# Substitutions in a minibinder against a Kalanchoe cystatin domain protein

A lone tryptophan sits in a loop at the binding site of a cystatin domain-containing protein from Kalanchoe fedtschenkoi. The site also takes in an N-terminal helix rich in aromatic residues and several strands bearing both polar and nonpolar side chains.

Target sequence: MNFKAQFILFLSLFARYVSGYIQDEKLDLNDVPKWIRIKNLQDPHVLTIARFAISQFDMETGSKLRFINVVTGYRQIIEGMNYRLIIRAEDCRAHTATNYEAFVYEQDAKQYKHLMYFRKALDDNSQE

The binder is a 64-residue protein with three helices.

Starting design: SLSLKELLSMLLKPAFRMADGSLKRKVFEAYEKLSNGEITLKEFAEEMEQIAKEAAEELEEEEQ

Modelled complex:
């Protein structure tokens, strides 16, 4: 049985284990930590996450985005750290600055980051 | 009993190492929904079961 097959079996067993615990003693397993607004958007680590998100997106899509600043963001401590950032960046081909939403998962050791998604943020400025 | 953090660590660490990008993406997309409060832990477990069933079916088809 290869690693993929072993993981599929584990996933099924994990799902059933968690479901059993929820039926018996639900409250402890439903305590998902809240998202906390990032007060210091100039925190060097926050900037590192934002630059990682852009770099990863550029590598995966062939885009050329230039980081400008973090507009706002939230963090959440579960397993490691989750970040949801609104990042302002310039598309170097279009010469326009746009806001992007990025979700980054970071493992505790800070040795690994995973870009969960990166997309243009919804923009209400066009209601005219 | 295990904490939510411990349970998720047991899942996410091997999921991160998964070479199958589709399976990895599905697990992490469900985790994103859980982290955002879009689904409950019960709903998350149900998604994991469904992902496992679909992936097992795909693996059997690949062996044909």
């Amino acid at each position: 049985m290869n690693f993929k097959a072993q993981f599929i079996l584990f996933l099924s067993l994990f799902a059933r284990y968690v479901s059993g615990y929820i039926q018996d003693e639900k409250l402890d397993l439903n305590d998902v930590p809240k998202w906390i607004r990032i007060k210091n958007l100039q925190d060097p680590h926050v900037l590192t996450i934002a630059r990682f998100a852009i770099s990863q997106f550029d590598m995966e899509t062939g885009s050329k985005l230039r980081f400008i600043n973090v507009v706002t963001g939230y963090r959440q401590i579960i397993e490691g750290m989750n970040y949801r950032l609104i990042i302002r960046a310039e598309d170097c081909r279009a010469h326009t600055a746009t806001n992007y939403e990025a979700f980054v998962y970071e493992q505790d050791a800070k040795q690994y980051k995973h870009l969960m998604y990166f997309r243009k943020a919804l923009d209400d400025n066009s209601q005219e | 009993s295990l904490s939510l953090k411990e349970l998720l660590s047991m899942l996410l660490k091997p999921a991160f190492r998964m070479a199958d990008g589709s399976l990895k993406r599905k697990v992490f997309e469900a985790y994103e929904k859980l982290s955002n409060g879009e689904i409950t832990l019960k709903e998350f477990a149900e998604e994991m079961e469904q992902i496992a069933k679909e992936a097992a079916e795909e693996l059997e088809e690949e062996e044909q």

All structures are predicted, and every effect comes from comparing modelled interfaces rather than from measurement. Each round modifies the current lead, initially the starting design, and only improvements are carried forward. Substitutions always refer to the binder.

## Round 1: A15V and F16L

In the loop after binder helix 1, Ala15 rests on target Phe7 and Phe16 on target Tyr112. With A15V and F16L, the binder is predicted to bind much as before, so neither is kept. Both contacts persist, and Leu16 also reaches target Tyr105, suggesting that position 16 needs no aromatic ring.

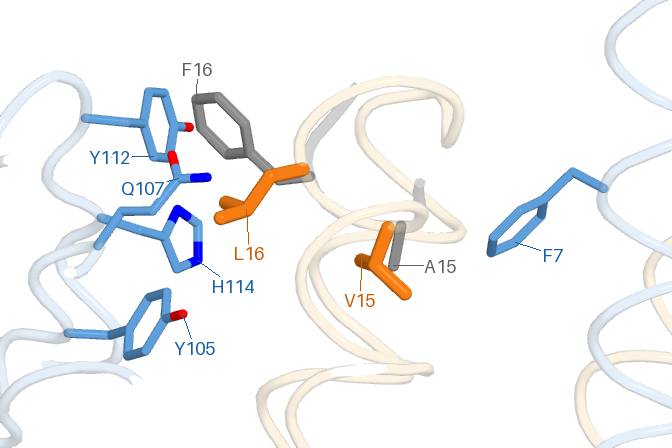
A15V and F16L near target Phe7, Tyr105 and Tyr112, with old side chains in gray, new ones in orange and target residues in blue. In every panel, a dashed line is a polar contact in that particular model; the discussion ignores those that don't recur across predictions.

## Round 2: Y31N and E49Y

Binder Tyr31, on helix 2, lies against target Ile78 and hydrogen-bonds to Asn82, while binder Glu49, on helix 3, hydrogen-bonds to target Ser12. The Y31N/E49Y form is predicted to grip far less tightly and is discarded. It cannot be placed reliably on the target. Losing the ring at position 31 is a plausible cause, but either substitution could be responsible.

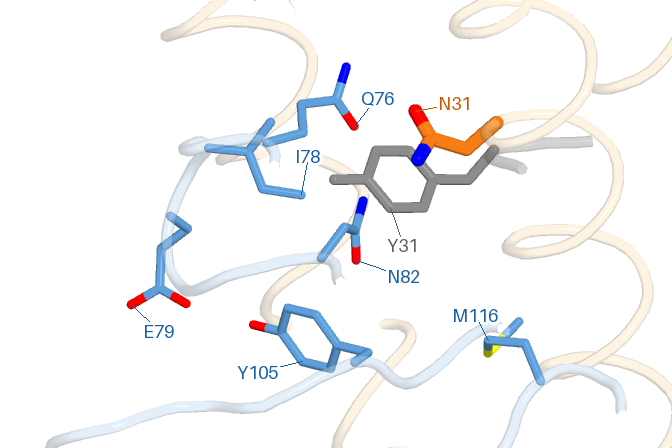
Y31N with target Gln76, Ile78 and Asn82.

## Round 3: A15V and S35E

Binder loop residue Ala15 touches target Phe7, and Ser35 of binder helix 2 makes backbone hydrogen bonds with target Trp35 and Gln76. The A15V/S35E variant's computed affinity sinks far below the current lead's, with no dependable binding mode. Because A15V is tolerated in round 1, suspicion falls on glutamate, perhaps too large or too charged for the serine's place.

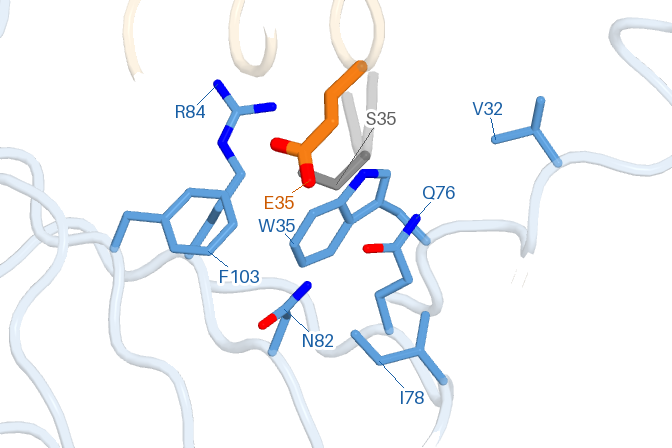
S35E with target Trp35, Gln76 and Arg84.

## Round 4: E49D

E49D shortens the helix 3 side chain that hydrogen-bonds to target Ser12. In the prediction, this binder is a comparable hit to the current lead, which stays. Asp49 only grazes target Ala15, so the original hydrogen bond appears dispensable.

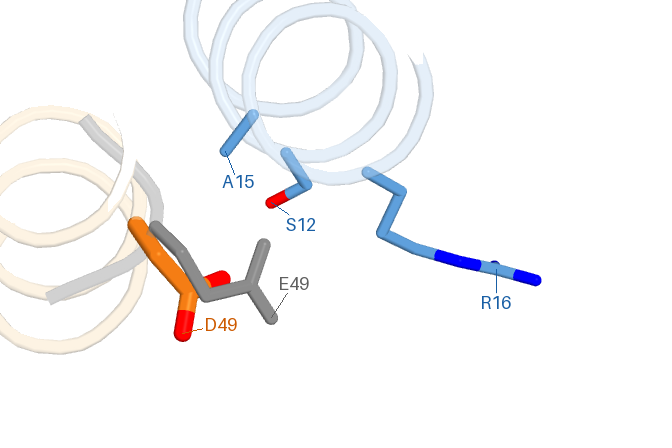
E49D with target Ser12, Ala15 and Arg16.

## Round 5: L12M and F16I

Leu12 of binder helix 1 just reaches target Tyr105, and binder loop residue Phe16 leans on target Tyr112. With L12M and F16I, the binder is expected to bind more avidly, and it becomes the current lead.

Met12 meets target Glu79, while Ile16 spans target Tyr105 and Tyr112. Binder Tyr31 trades target Ile78 for Tyr105, and binder Glu62 loses its salt bridge to target Lys4. Flexible methionine and compact isoleucine may fit this surface better, though their contributions cannot be separated.

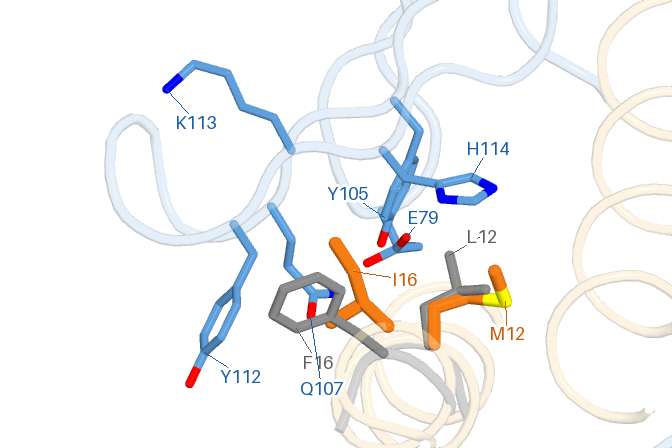
L12M and F16I with target Glu79, Tyr105 and Tyr112.

## Round 6: L7E and A55D

Leu7 of binder helix 1 contacts target Tyr17, and Ala55 of binder helix 3 contacts target Ile8. The L7E/A55D form grips far less tightly in the model and is dropped. No trustworthy complex emerges. Both carboxylates would face the target's hydrophobic helix, where shedding their water is probably costly.

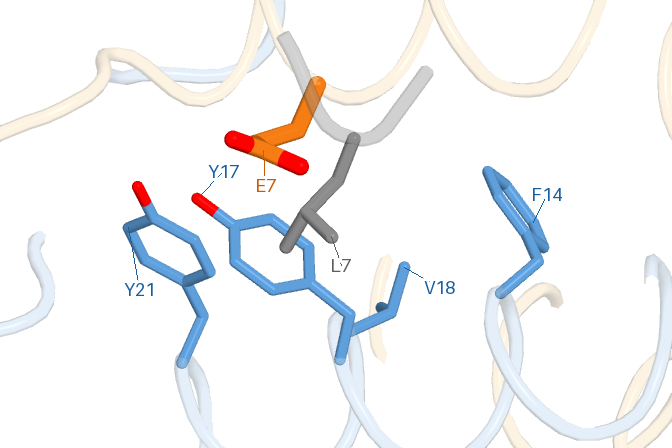
L7E with target Phe14, Tyr17, Val18 and Tyr21.

## Round 7: L2I and M48K

Leu2, in the binder's opening loop, brushes target Tyr17 and Tyr21, while Met48 of binder helix 3 sits against target Leu11 and Phe14. The L2I/M48K variant's predicted affinity falls far below the current lead's, and its placement is uncertain. Lysine's charge in a nonpolar patch seems a likelier cause than the conservative change at position 2, although neither is tested alone.

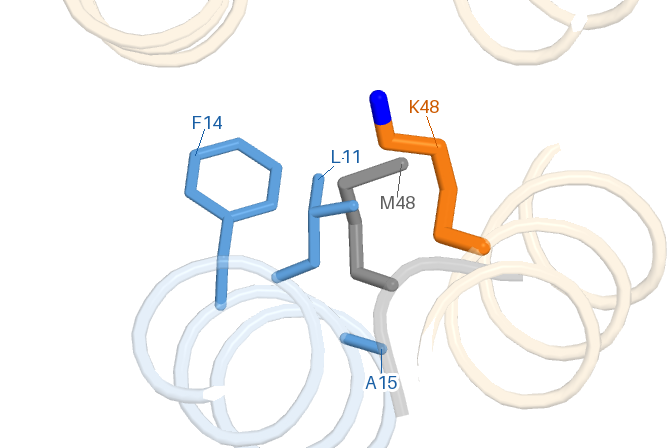
M48K with target Leu11, Phe14 and Ala15.

## Round 8: M12L and F28R

Met12 of binder helix 1 touches target Glu79, and Phe28 of binder helix 2 lies across target Tyr105, His114 and Met116. The binder with M12L and F28R is computed to be a far weaker hit than the current lead, with no convincing docked arrangement. Arginine probably replaces the ring's packing poorly, and reverting position 12 may add to the loss.

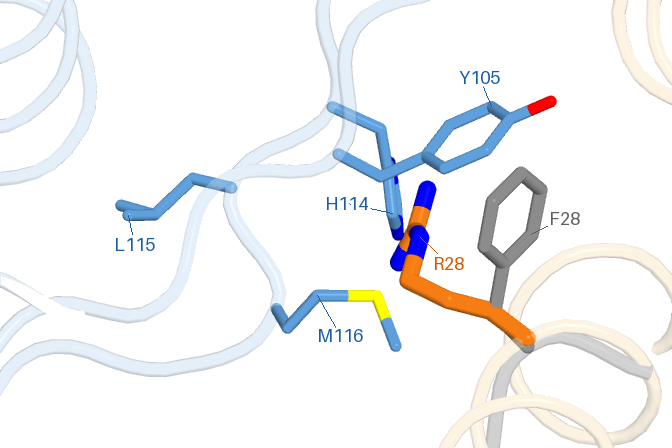
F28R laid onto the earlier design's pose, with target Tyr105, His114 and Met116.

## Round 9: A19P

Ala19, in the loop between binder helices 1 and 2, has no consistent partner on the target. With A19P, the binder is predicted to bind about as before, and the current lead is unchanged. Proline restricts the backbone, but here it only skims target Phe3, apparently adding little useful surface.

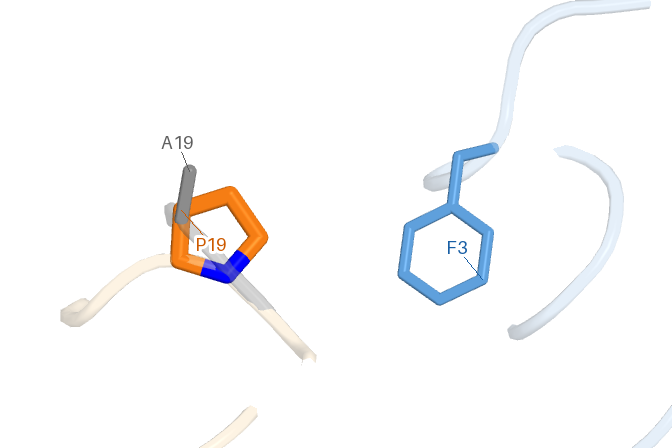
A19P with target Phe3.

## Round 10: Y31N and F44V

Tyr31 of binder helix 2 hydrogen-bonds to target Asn82 and touches Tyr105, while Phe44 of binder helix 3 meets target Phe14. The Y31N/F44V form is expected to grip far less tightly and is set aside. Its position on the target is unresolved. Removing two rings probably leaves gaps, and Y31N, also present in round 2, is again suspect without being isolated.

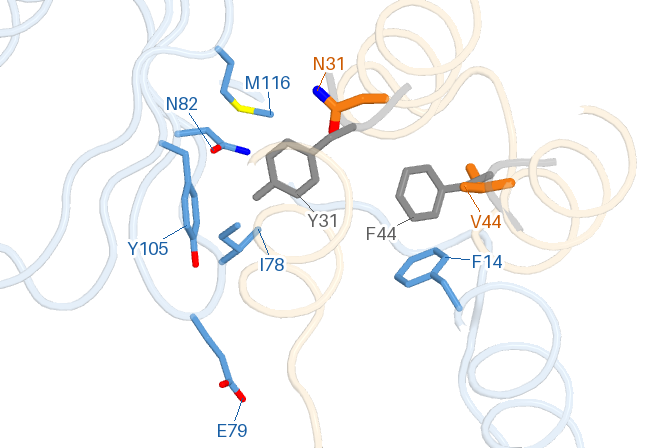
Y31N and F44V with target Phe14, Asn82 and Tyr105.

## Round 11: L7I and M18I

Leu7 of binder helix 1 rests on target Tyr17, and binder loop residue Met18 on target Phe3 and Phe7. The L7I/M18I variant's modelled affinity rises far above the current lead's, and both substitutions are carried forward.

Ile7 now engages target Phe14, Val18 and Tyr21, while Ile18 retains target Phe7. Nearby, binder Met10 gains target Phe14 and binder Met12 gains target Tyr105. The β-branched side chains may seat helix 1 and its loop more snugly against the target helix, with the gain belonging to the pair.

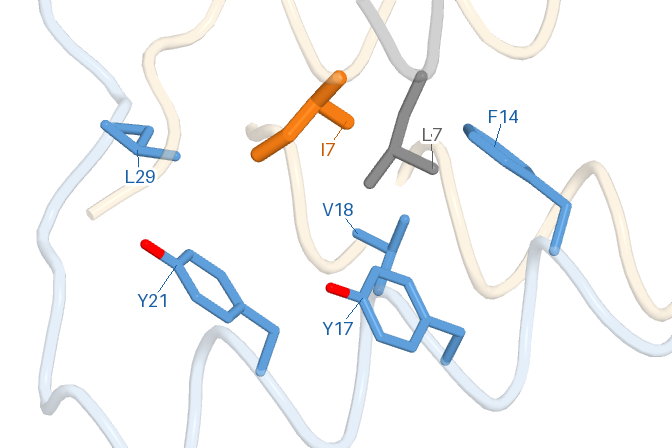
L7I with target Phe14, Tyr17, Val18 and Tyr21.

## Round 12: K13V

Binder loop residue Lys13 makes only glancing contact with target Gln107. The binder with K13V is a weaker predicted hit than the current lead, so lysine stays. Val13 lightly touches target Gln107 and Lys110, and these contacts do not explain the decline.

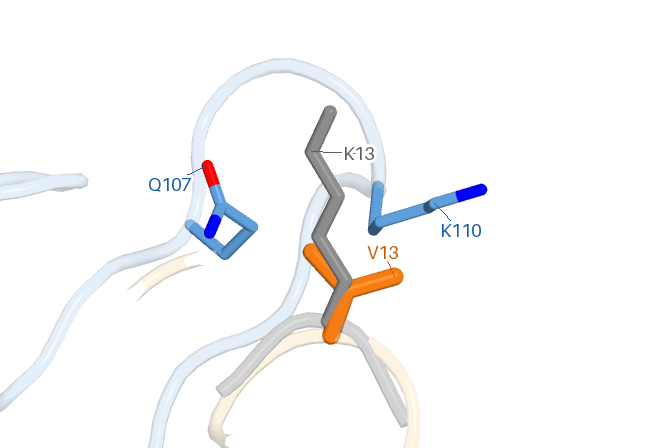
K13V with target Gln107 and Lys110.

## Round 13: K13R and L34R

Binder Lys13 grazes target Gln107, and Leu34 of binder helix 2 grazes target Val32. With K13R and L34R, computed binding is essentially unchanged, and neither is adopted. Arg13 remains near target Gln107, while Arg34 hydrogen-bonds to the backbone of target Asn30. A salt bridge between binder Glu49 and target Arg16 disappears, so polar gains and losses may cancel.

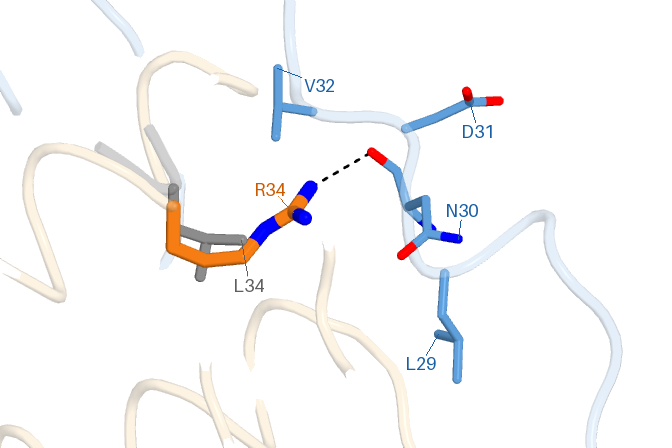
L34R with target Asn30, Asp31 and Val32.

## Round 14: F28R

F28R alone replaces the helix 2 ring that covers target Tyr105, His114 and Met116. This form is predicted to grip far less tightly and is rejected. As in round 8, no reliable complex results, and here arginine is sufficient for the loss. This strand surface seems to favor a neutral ring over a long, charged side chain.

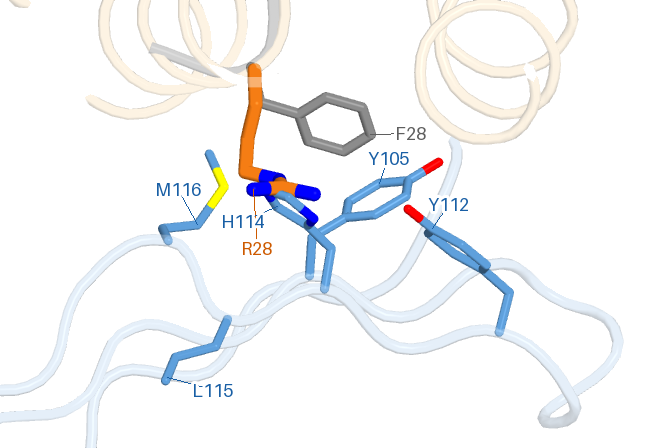
F28R laid onto the earlier design's pose, with target Tyr105, Tyr112, His114 and Met116.

## Round 15: L4V and A52F

Leu4 of binder helix 1 bridges target Val32 and Ile78, and Ala52 of binder helix 3 faces target Leu11 and Ser12. The L4V/A52F variant's predicted affinity drops below that of the current lead, which stays. Phe52 adds target Ile8, but Val4 has no stable contact and binder Ile7 loses target Phe14. Looser packing along helix 1 may outweigh anything the new ring provides.

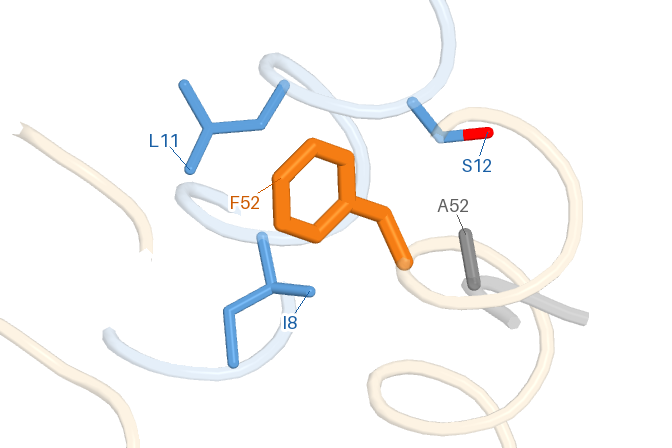
A52F with target Ile8, Leu11 and Ser12.

## Round 16: A19P

Binder loop residue Ala19 still lacks a regular target contact, now in a design carrying Ile7 and Ile18. The binder with A19P is modelled as a stronger hit and becomes the current lead.

The binder shifts on the target, and Pro19 settles against target Phe3, Lys4 and Phe7. Binder Leu4 exchanges target Ile78 for Tyr21 and Asp31. Since A19P makes little difference in round 9, the two isoleucines probably enable an arrangement in which the proline ring can pack.

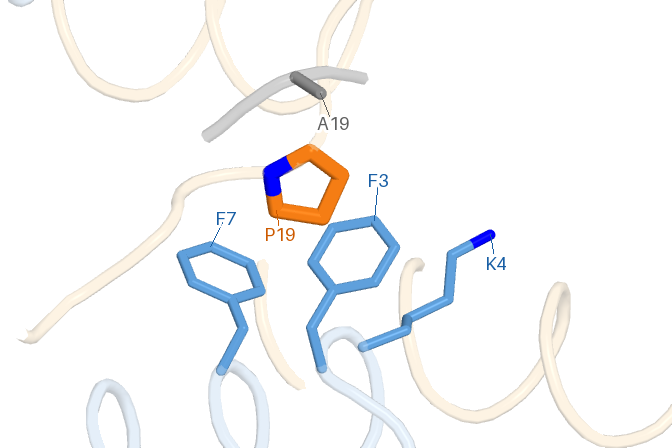
A19P with target Phe3, Lys4 and Phe7, the old binder laid onto the new pose.

## Round 17: R17I and I18N

In the same binder loop, Arg17 lies against target Phe3 and Ile18 against target Phe7. With R17I and I18N, the binder is expected to bind far less avidly, and both are dropped. Ile17 scarcely reaches target Phe7, and Asn18 only brushes target Phe3. Binder Lys5 also loses its backbone hydrogen bond to target Glu79, suggesting that reordering the loop's polar and nonpolar residues unsettles helix 1 too.

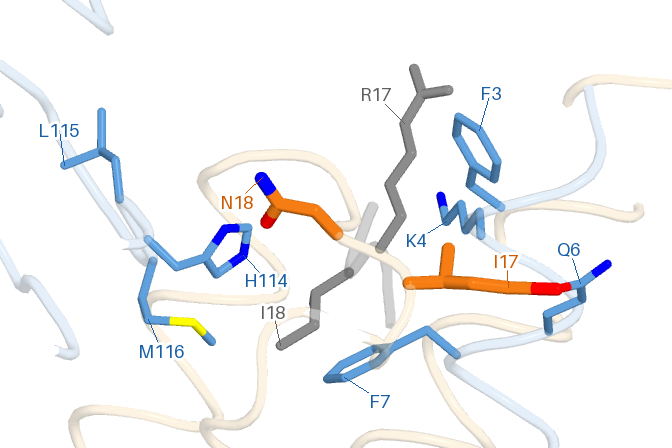
R17I and I18N with target Phe3, Lys4 and Phe7.

## Round 18: L41R

Leu41 of binder helix 3 nestles among target Val18, Tyr21, Ile22 and Val32. The L41R form has a far looser predicted grip, so leucine stays. Of those four partners, Arg41 keeps only Ile22, and binder helix 1 loses contacts with target Tyr21 and Glu79. The hydrophobic cluster probably cannot accommodate a charged guanidinium group.

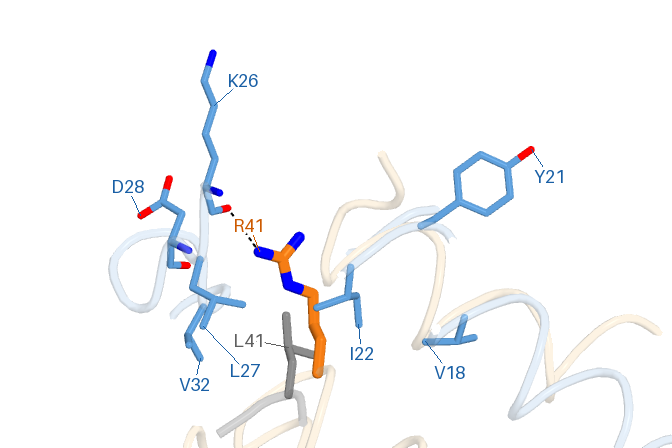
L41R with target Val18, Tyr21, Ile22 and Val32.

## Round 19: A55W

Ala55 of binder helix 3 sits against target Phe7 and Ile8. The A55W variant's computed affinity sinks far below the current lead's, and alanine is retained. Trp55 keeps both partners and adds target Lys4, but binder Glu58 and Leu59 lose that lysine, and binder Ile51 loses target Phe7. The bulky indole may wedge the helices apart.

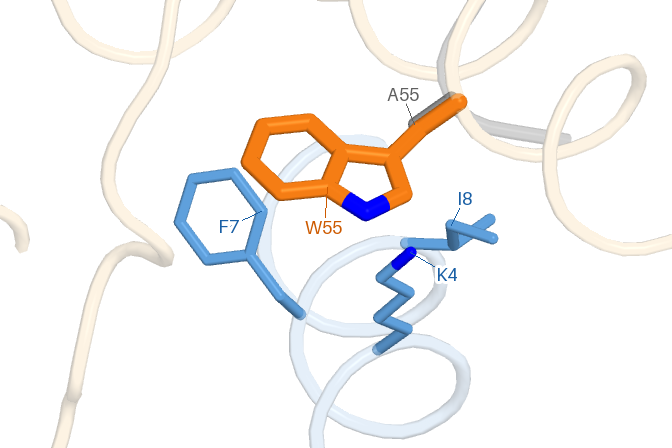
A55W with target Lys4, Phe7 and Ile8.

## The final design and the target's preferences

The best design overall comes from round 16. It carries L7I, L12M, F16I, M18I and A19P, and is predicted to bind far better than the starting design.

Final design: SLSLKEILSMLMKPAIRIPDGSLKRKVFEAYEKLSNGEITLKEFAEEMEQIAKEAAEELEEEEQ

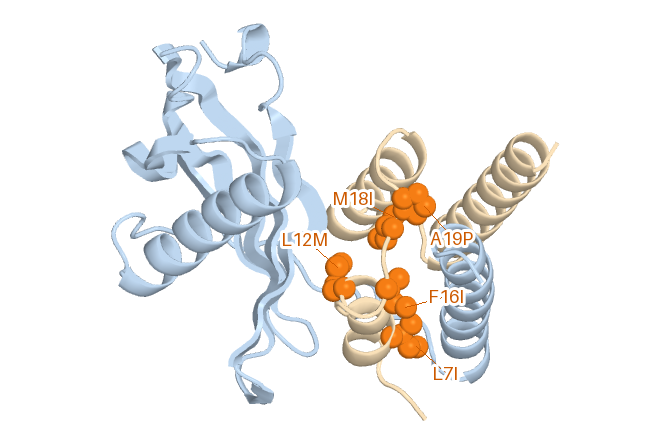
The final complex, with the target in pale blue, the binder in pale orange and side chains that differ from the start as orange spheres.

The predictions favor a continuous nonpolar surface against the target's N-terminal helix. Binder Ile7, Leu41, Phe44 and Met48 cover the stretch from target Leu11 to Ile22, while binder Ile18 and Pro19 meet target Phe7. Shape matters as well: the isoleucines at 7 and 18 help as a pair, proline at 19 helps once they are present, and position 55 is best left small.

On the target's strands, the models favor keeping binder Phe28, which finally contacts target Phe103, Met116 and Tyr117, with the nonpolar binder Met12 sharing that surface. Binder Tyr31 offers both a ring and hydrogen bonds to target Gln76 and Asn82. The small, polar binder Ser35 also bonds to target Gln76, and the acidic binder Glu32 pairs with target Trp35 and Arg84.

The predictions disfavor charge in the hydrophobic contacts, most clearly arginine at binder positions 28 and 41 and, less certainly, charged residues at 7, 48 and 55. They also argue against tryptophan at 55 and valine at 13. Paired substitutions suggest caution about shrinking positions 4, 31 or 44, making 18 polar, or placing glutamate at 35. The favored changes are modest exchanges of one nonpolar side chain for another in helix 1 and the loop that follows it.